Interviewer: A phenylalanine lies among nonpolar side chains and lysines at this site on the target, a DUF4468 domain-containing protein from Bacteroidota.

The target sequence is MKIATLIFLFFSSALYPATEKSQAQSFSKAAFYAILASGKLEEINRELTLLATAELPEKQAYEGTLLMRKAGLVKIPGQKLIFFKKGRIKLESALLDNNSNGEFYFLRLIIQEHAPKIVKYRKEIEADKLFVKTTYKTLPLSVQQAISDYSKNSKILHPQDLSL

The starting binder, a 69-residue minibinder, is MTEEELRKAEKQALIDIAFTPDPEEKEKLIKKKLKFLRAGGNEEILQLFKKGVKDILEEYGQEEMYHLL

The two are predicted to dock like this:
Amino acid sequence: MKIATLIFLFFSSALYPATEKSQAQSFSKAAFYAILASGKLEEINRELTLLATAELPEKQAYEGTLLMRKAGLVKIPGQKLIFFKKGRIKLESALLDNNSNGEFYFLRLIIQEHAPKIVKYRKEIEADKLFVKTTYKTLPLSVQQAISDYSKNSKILHPQDLSL
Amino acid sequence: MTEEELRKAEKQALIDIAFTPDPEEKEKLIKKKLKFLRAGGNEEILQLFKKGVKDILEEYGQEEMYHLL
């Protein structure tokens, strides 16, 4: 029996109130995590467009994560690695600029748990898990909710890791 | 097609397969790349590709697709 079809359905939509405001400059973490979980290429591209004009500090972390998620969704040969490398540079740059933001370590954990071994981007999983555990309670509630939702189906970060 | 071109195509094919999580899409892509690399006529590169695909399938628990190789 094949059970190893990758489970990207870690976010429940039950928590996502439909606050679809047509504010093109408005970034929402709840919407970002819903889009990341849905894995719909059109929604990811729209969110990348929104981020391109957003005045959001350290927006590179969110852009980089979406680009690496997009790598698994595009169908054009050769484009997958291009998006992955571009996204990795953006996320790693954000971590260098702010090495204390627990959310950015969570974003890297999500990517590294699902990244193919062949791209050699899995070395920080255990360190990032620890950072997420230790900073969890200090994060915005929308981020805490996203981490909690992710933990329900993750093989790396479990609900018990978030117990307080 | 030169040996260098086939090696690059083989590595790119493995990357594309590894980035394809959906089993149906992955199977179609494996079949397409097998056909292409077999036509290239380099048995060593073909066997490297098959080995790489097996490693990817094991990574994702998709060993039922071994029969494609």

How do they meet?

Designer: Every structure and binding effect here is predicted by computation, not measured in a laboratory. F19, on the binder's first helix, rests against that phenylalanine, target F84, and against A71, K80, P116 and V119. Binder I15, D16 and A18 touch the target nearby, while E59 reaches it from the third helix.

Interviewer: With the start as the running best, do I15F and F19H increase binding, decrease it or leave it unchanged?

Designer: They decrease predicted binding sharply, and no reliable complex emerges. Binder I15 normally lies against target L81 and I118. A bulkier ring there, or a more polar one at 19, may fit this nonpolar patch poorly.

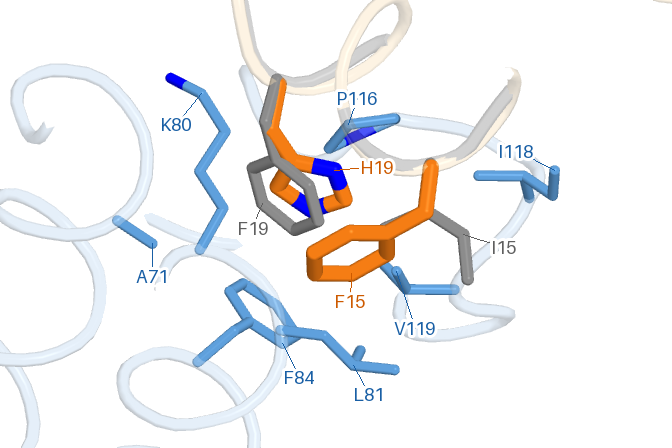
F19H and I15F overlaid on the earlier pose near target L81, F84 and I118, with old side chains gray, new ones orange and target residues blue. Dashes in these pictures mark polar contacts in a single prediction; a bond that most other predictions lack is treated as absent in the text.

Interviewer: What do D16Y, A18G and E64R do to the interaction?

Designer: They loosen it greatly in the prediction, leaving the binder's placement uncertain. Beforehand, binder D16 touches target P77, A18 touches target P116, and E64 has no lasting contact. Glycine removes a methyl group and can destabilize a helix, though this trial cannot single it out.

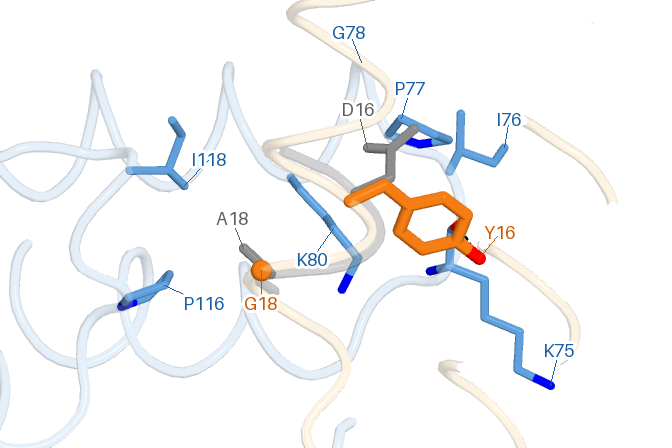
D16Y and A18G beside target P77 and P116.

Interviewer: Is the variant with F19D and E59D a stronger binder than the running best?

Designer: No, it is predicted to be far weaker, with no dependable pose. Aspartate puts a charge where the ring meets nonpolar surface. It also shortens binder E59, which otherwise hydrogen-bonds to the target's K117 backbone and forms a salt bridge with R122.

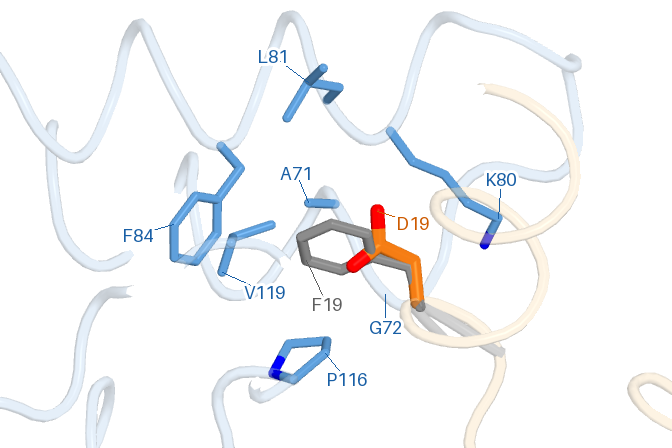
F19D superimposed on the earlier pose among target A71, K80, F84 and V119.

Interviewer: If D16F, F19D and E64K go in, is the complex more or less stable?

Designer: Much less stable, as modelled, with no clear docking arrangement. Binder E59 is intact this time, which adds to the suspicion that charge at 19 is costly, although a ring beside target P77 could also hurt.

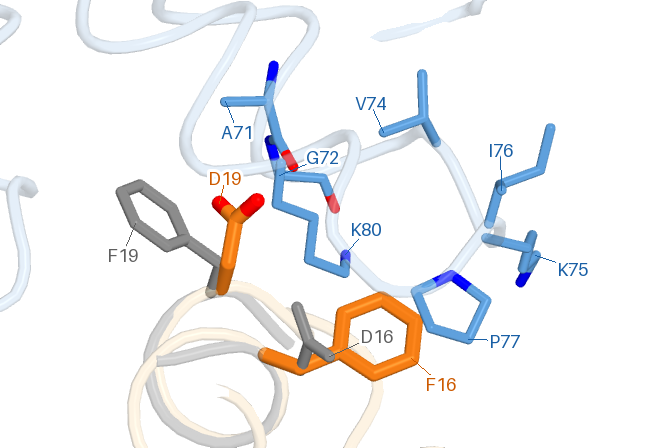
F19D and D16F laid onto the earlier pose near target A71, P77 and K80.

Interviewer: How would you classify the effect of E59Q, G61W and Q62D on binding?

Designer: As a large predicted decrease, without a trustworthy pose. Neutral glutamine cannot keep the salt bridge to target R122. Binder G61 and Q62 make no steady contact, but replacing a loop glycine might strain the fold.

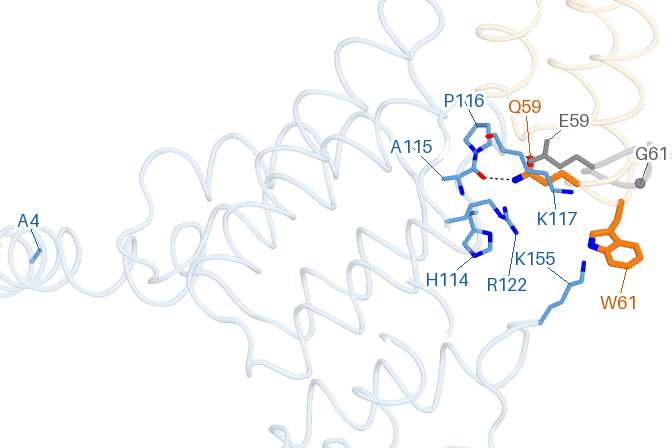
E59Q and G61W with target P116, K117 and R122.

Interviewer: Tell me what Q12M and P21Q do to the interaction.

Designer: They tighten the modelled interaction, and both enter the running best. In the binder's loop, P21 only grazes target G72, whereas Q21 packs against it and hydrogen-bonds to R69. Position 12 trades a faint touch on target G78 for one on L81. Elsewhere, binder F19 gains target L81 but loses a backbone hydrogen bond to K80, and binder Y60 bonds to the target's H114 backbone. Neither edit is tested alone.

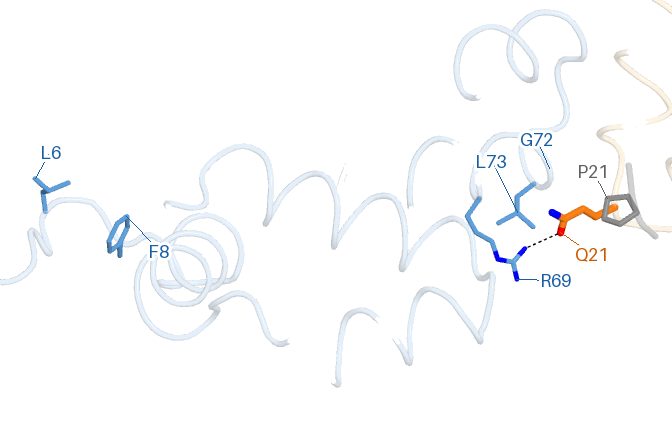
P21Q beside target R69, G72 and L73.

Interviewer: Do I15Y and Y60S make a stronger binder?

Designer: No, a roughly equivalent one by prediction, so neither is kept. Binder Y15 reaches target V119 as well as L81 and I118, but the hydrogen bonds to target H114 and R69 disappear. Gains and losses may cancel.

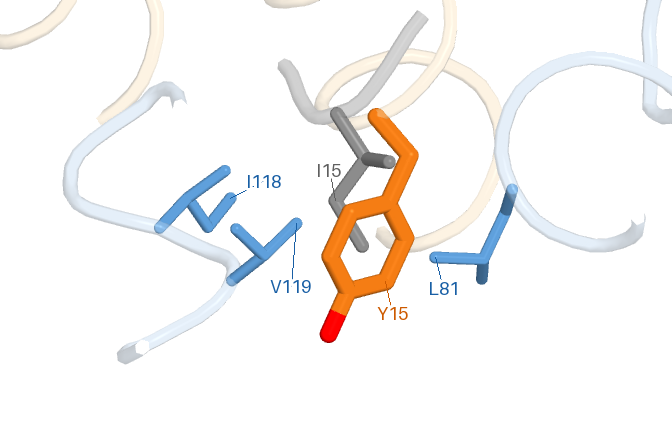
I15Y with target L81, I118 and V119.

Interviewer: Would D16S, K35E and G40A make the complex more or less stable?

Designer: Less stable, as computed. Binder S16 still touches target P77, and positions 35 and 40 have no steady contact before or after. Binder F19 loses target L81, but the contacts offer little further explanation.

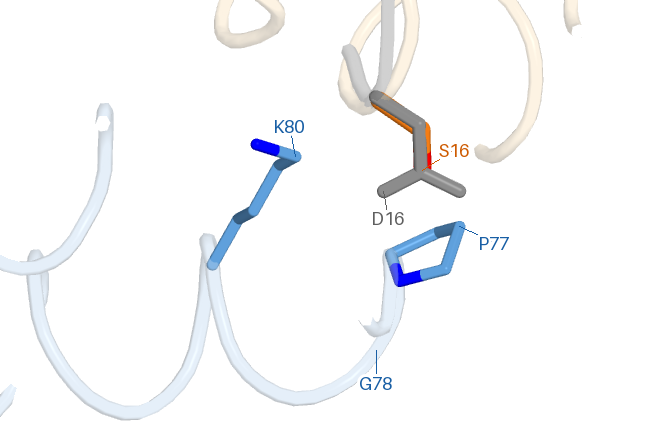
D16S near target P77, G78 and K80.

Interviewer: Does binding rise, fall or hold with M12G and E59R?

Designer: Predicted binding falls, and the binder sits differently. Its R59 bonds to the target's E113 backbone but lies close to R122, so repulsion plausibly replaces the salt bridge. Binder G12 merely brushes target K80, where methionine brushes L81.

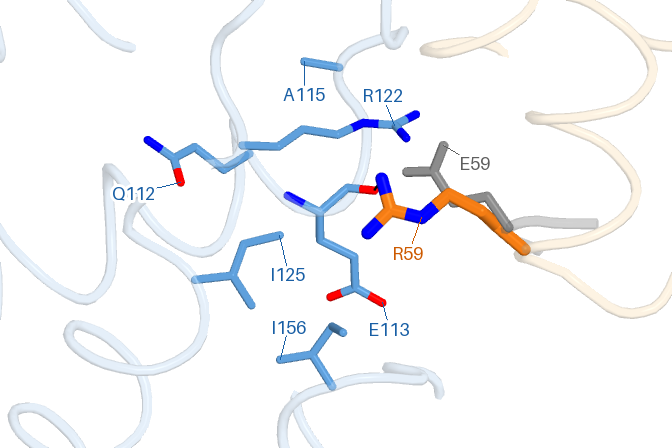
E59R near target E113 and R122, with the old binder laid onto the new pose.

Interviewer: What happens to the interaction with K11M and I15L?

Designer: It is predicted to loosen. Binder M11 gains a contact with target I118, and L15 keeps both L81 and I118, so the contacts don't account for it. Leucine's different branching may fit less snugly.

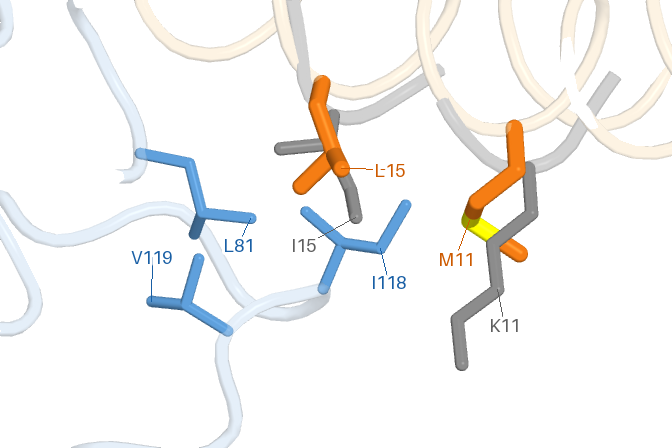
I15L and K11M beside target L81 and I118.

Interviewer: Is the variant with D16V and T20W stronger than the running best?

Designer: No, it is expected to be much weaker, and its position is unresolved. Valine is a poor helix former to put beside target P77, and tryptophan may crowd the loop where binder T20 skims target K80.

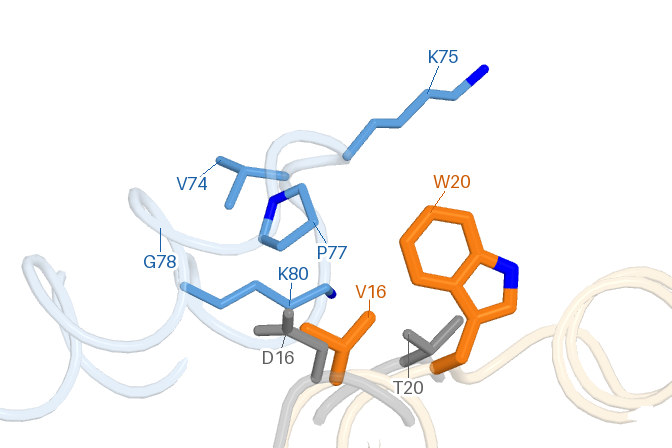
D16V and T20W near target K75, P77 and K80.

Interviewer: With F19M and E59D, does the complex gain or lose stability?

Designer: It loses predicted stability. Binder M19 keeps target K80, L81, F84 and V119 but gives up A71 and P116. The shorter D59 retains the salt bridge to target R122 without the K117 backbone bond. Either loss could matter, even though binder Y60 picks up target P116.

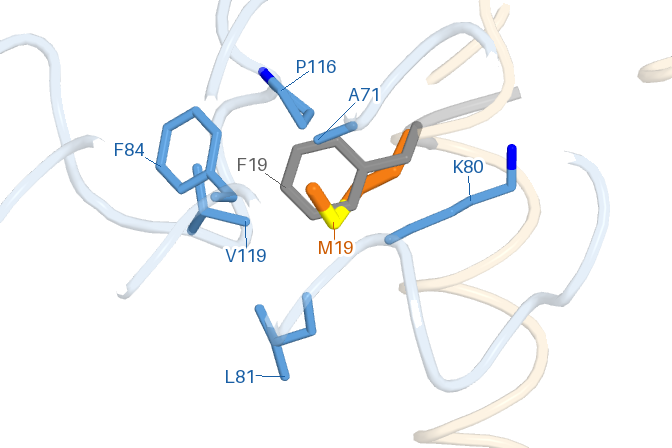
F19M among target A71, L81, F84 and P116.

Interviewer: Classify binding after F19Y and K33Y: increased, decreased or unchanged?

Designer: Increased, in the prediction, and both edits carry forward. Binder Y19 exchanges target L81 and F84 for G72, while Y33, on the second helix, newly grazes P77. Binder M12 and I15 also settle against target P77, and I15 against target K80. That packing may outweigh the lost hydrogen bonds to target R69 and H114.

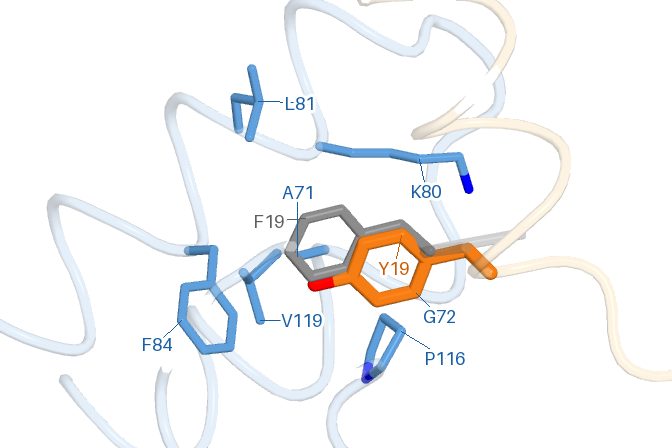
F19Y with target A71, G72, K80 and F84.

Interviewer: What do I15Y, Y19F and Y60Q do to the interaction?

Designer: They loosen it markedly in the model, and the pose shifts. Binder F19 recovers target L81 and F84, but Y15 gives up target P77 and K80 while adding V119. Binder M12 loses that proline too, and position 60 stays in faint contact. Tyrosine at 15 may displace the first helix, though no edit is isolated.

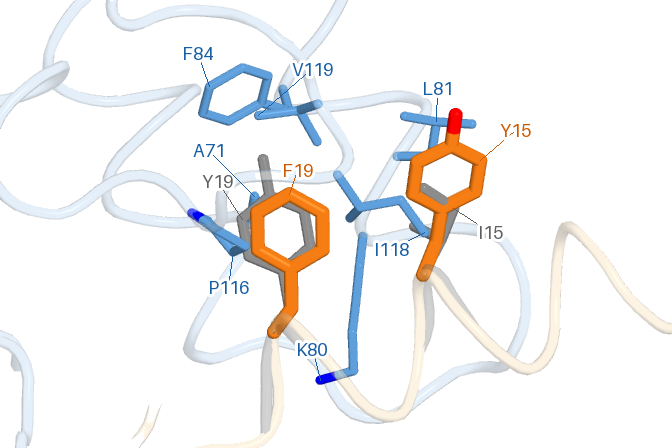
Y19F and I15Y near target L81, F84 and I118, with the old binder overlaid on the new pose.

Interviewer: Do D16S and L37F give a stronger binder?

Designer: No, a far weaker one by prediction, with no credible pose. In the running best, D16 touches target P77 and L37 has no steady target contact. Extra bulk might disturb the binder's second helix, but the cause is unclear.

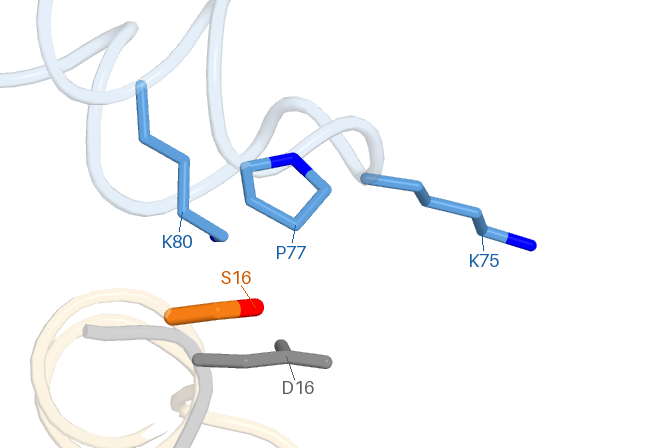
D16S beside target K75, P77 and K80.

Interviewer: If M12Y and A18Y go in, is the complex more or less stable?

Designer: Far less stable, as computed, and the binder cannot be placed reliably. Its M12 normally lies on target P77 and L81, and its small A18 on target P116. Either spot may lack room for a ring.

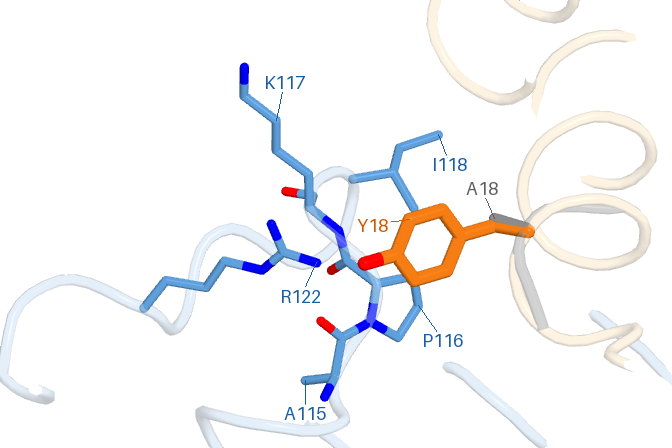
A18Y laid onto the earlier pose near target P116, K117 and I118.

Interviewer: How do you classify the effect of K11M, D16S and Y19L?

Designer: Predicted binding increases, and this becomes the running best. Binder L19 trades target A71 and G72 for L81 and F84, M11 reaches target I118, and S16 hydrogen-bonds to the target's P77 backbone. In the binder's loop, T20 bonds to target K80, and Q21 to target R69 and the G72 backbone, although binder M12 and I15 lose some packing. K11M and D16S also appear in losing variants, so their value may depend on the accompanying edits.

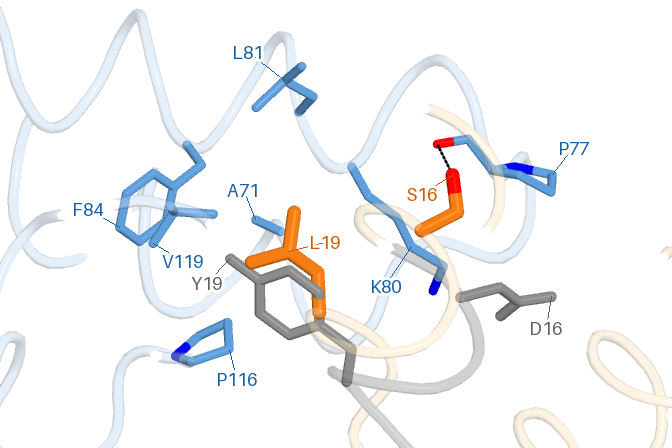
Y19L and D16S among target P77, K80, L81 and F84.

Interviewer: Is the variant with I15Y, Q21P and L37F stronger than that?

Designer: No, it is modelled as much weaker. Binder P21 still touches target G72, but proline has neither a side-chain amide nor a backbone NH, and both hydrogen bonds at 21 vanish. So does binder E25's salt bridge to target K80. Y15 again adds target V119 and F37 makes no steady contact, so the loop is a plausible but unproven cause.

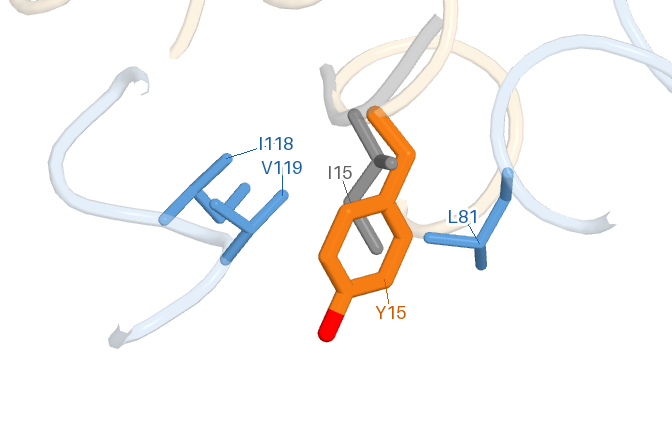
I15Y beside target L81, I118 and V119.

Interviewer: Which design is best overall?

Designer: The one carrying K11M, Q12M, D16S, F19L, P21Q and K33Y relative to the start. It is predicted to bind far better than the starting design, with a confidently modelled interface.

Its sequence is MTEEELRKAEMMALISIALTQDPEEKEKLIKKYLKFLRAGGNEEILQLFKKGVKDILEEYGQEEMYHLL

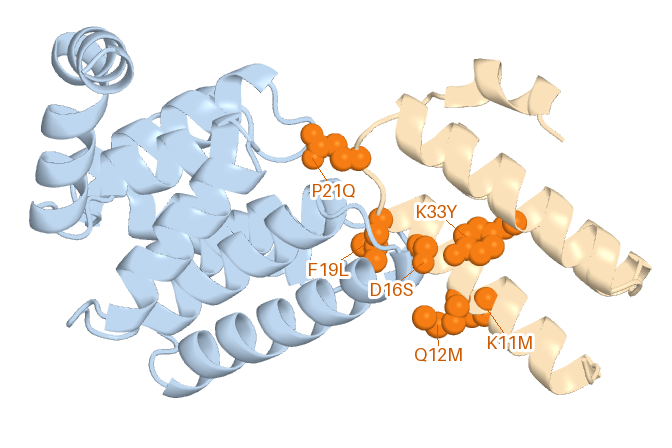
The whole final complex, with the target pale blue, the binder pale orange and side chains that differ from the start as orange spheres.

Interviewer: What does this target want from a binder?

Designer: The predictions favor a nonpolar face on the first helix: M11, M12, L14 and I15 over target L81 and I118, a small alanine at 18 against target P116, and leucine or a largely nonpolar ring at 19.

Around that face, they favor hydrogen bonds from binder S16, T20, Q21 and Y60, and glutamates at 25 and 59 opposite target K80 and R122.

They disfavor variants with aspartate or histidine at 19, rings at 16, 18, 20 or 37, or a shortened, neutral or positive residue at 59. Every trial combines edits, so each of these preferences remains an inference.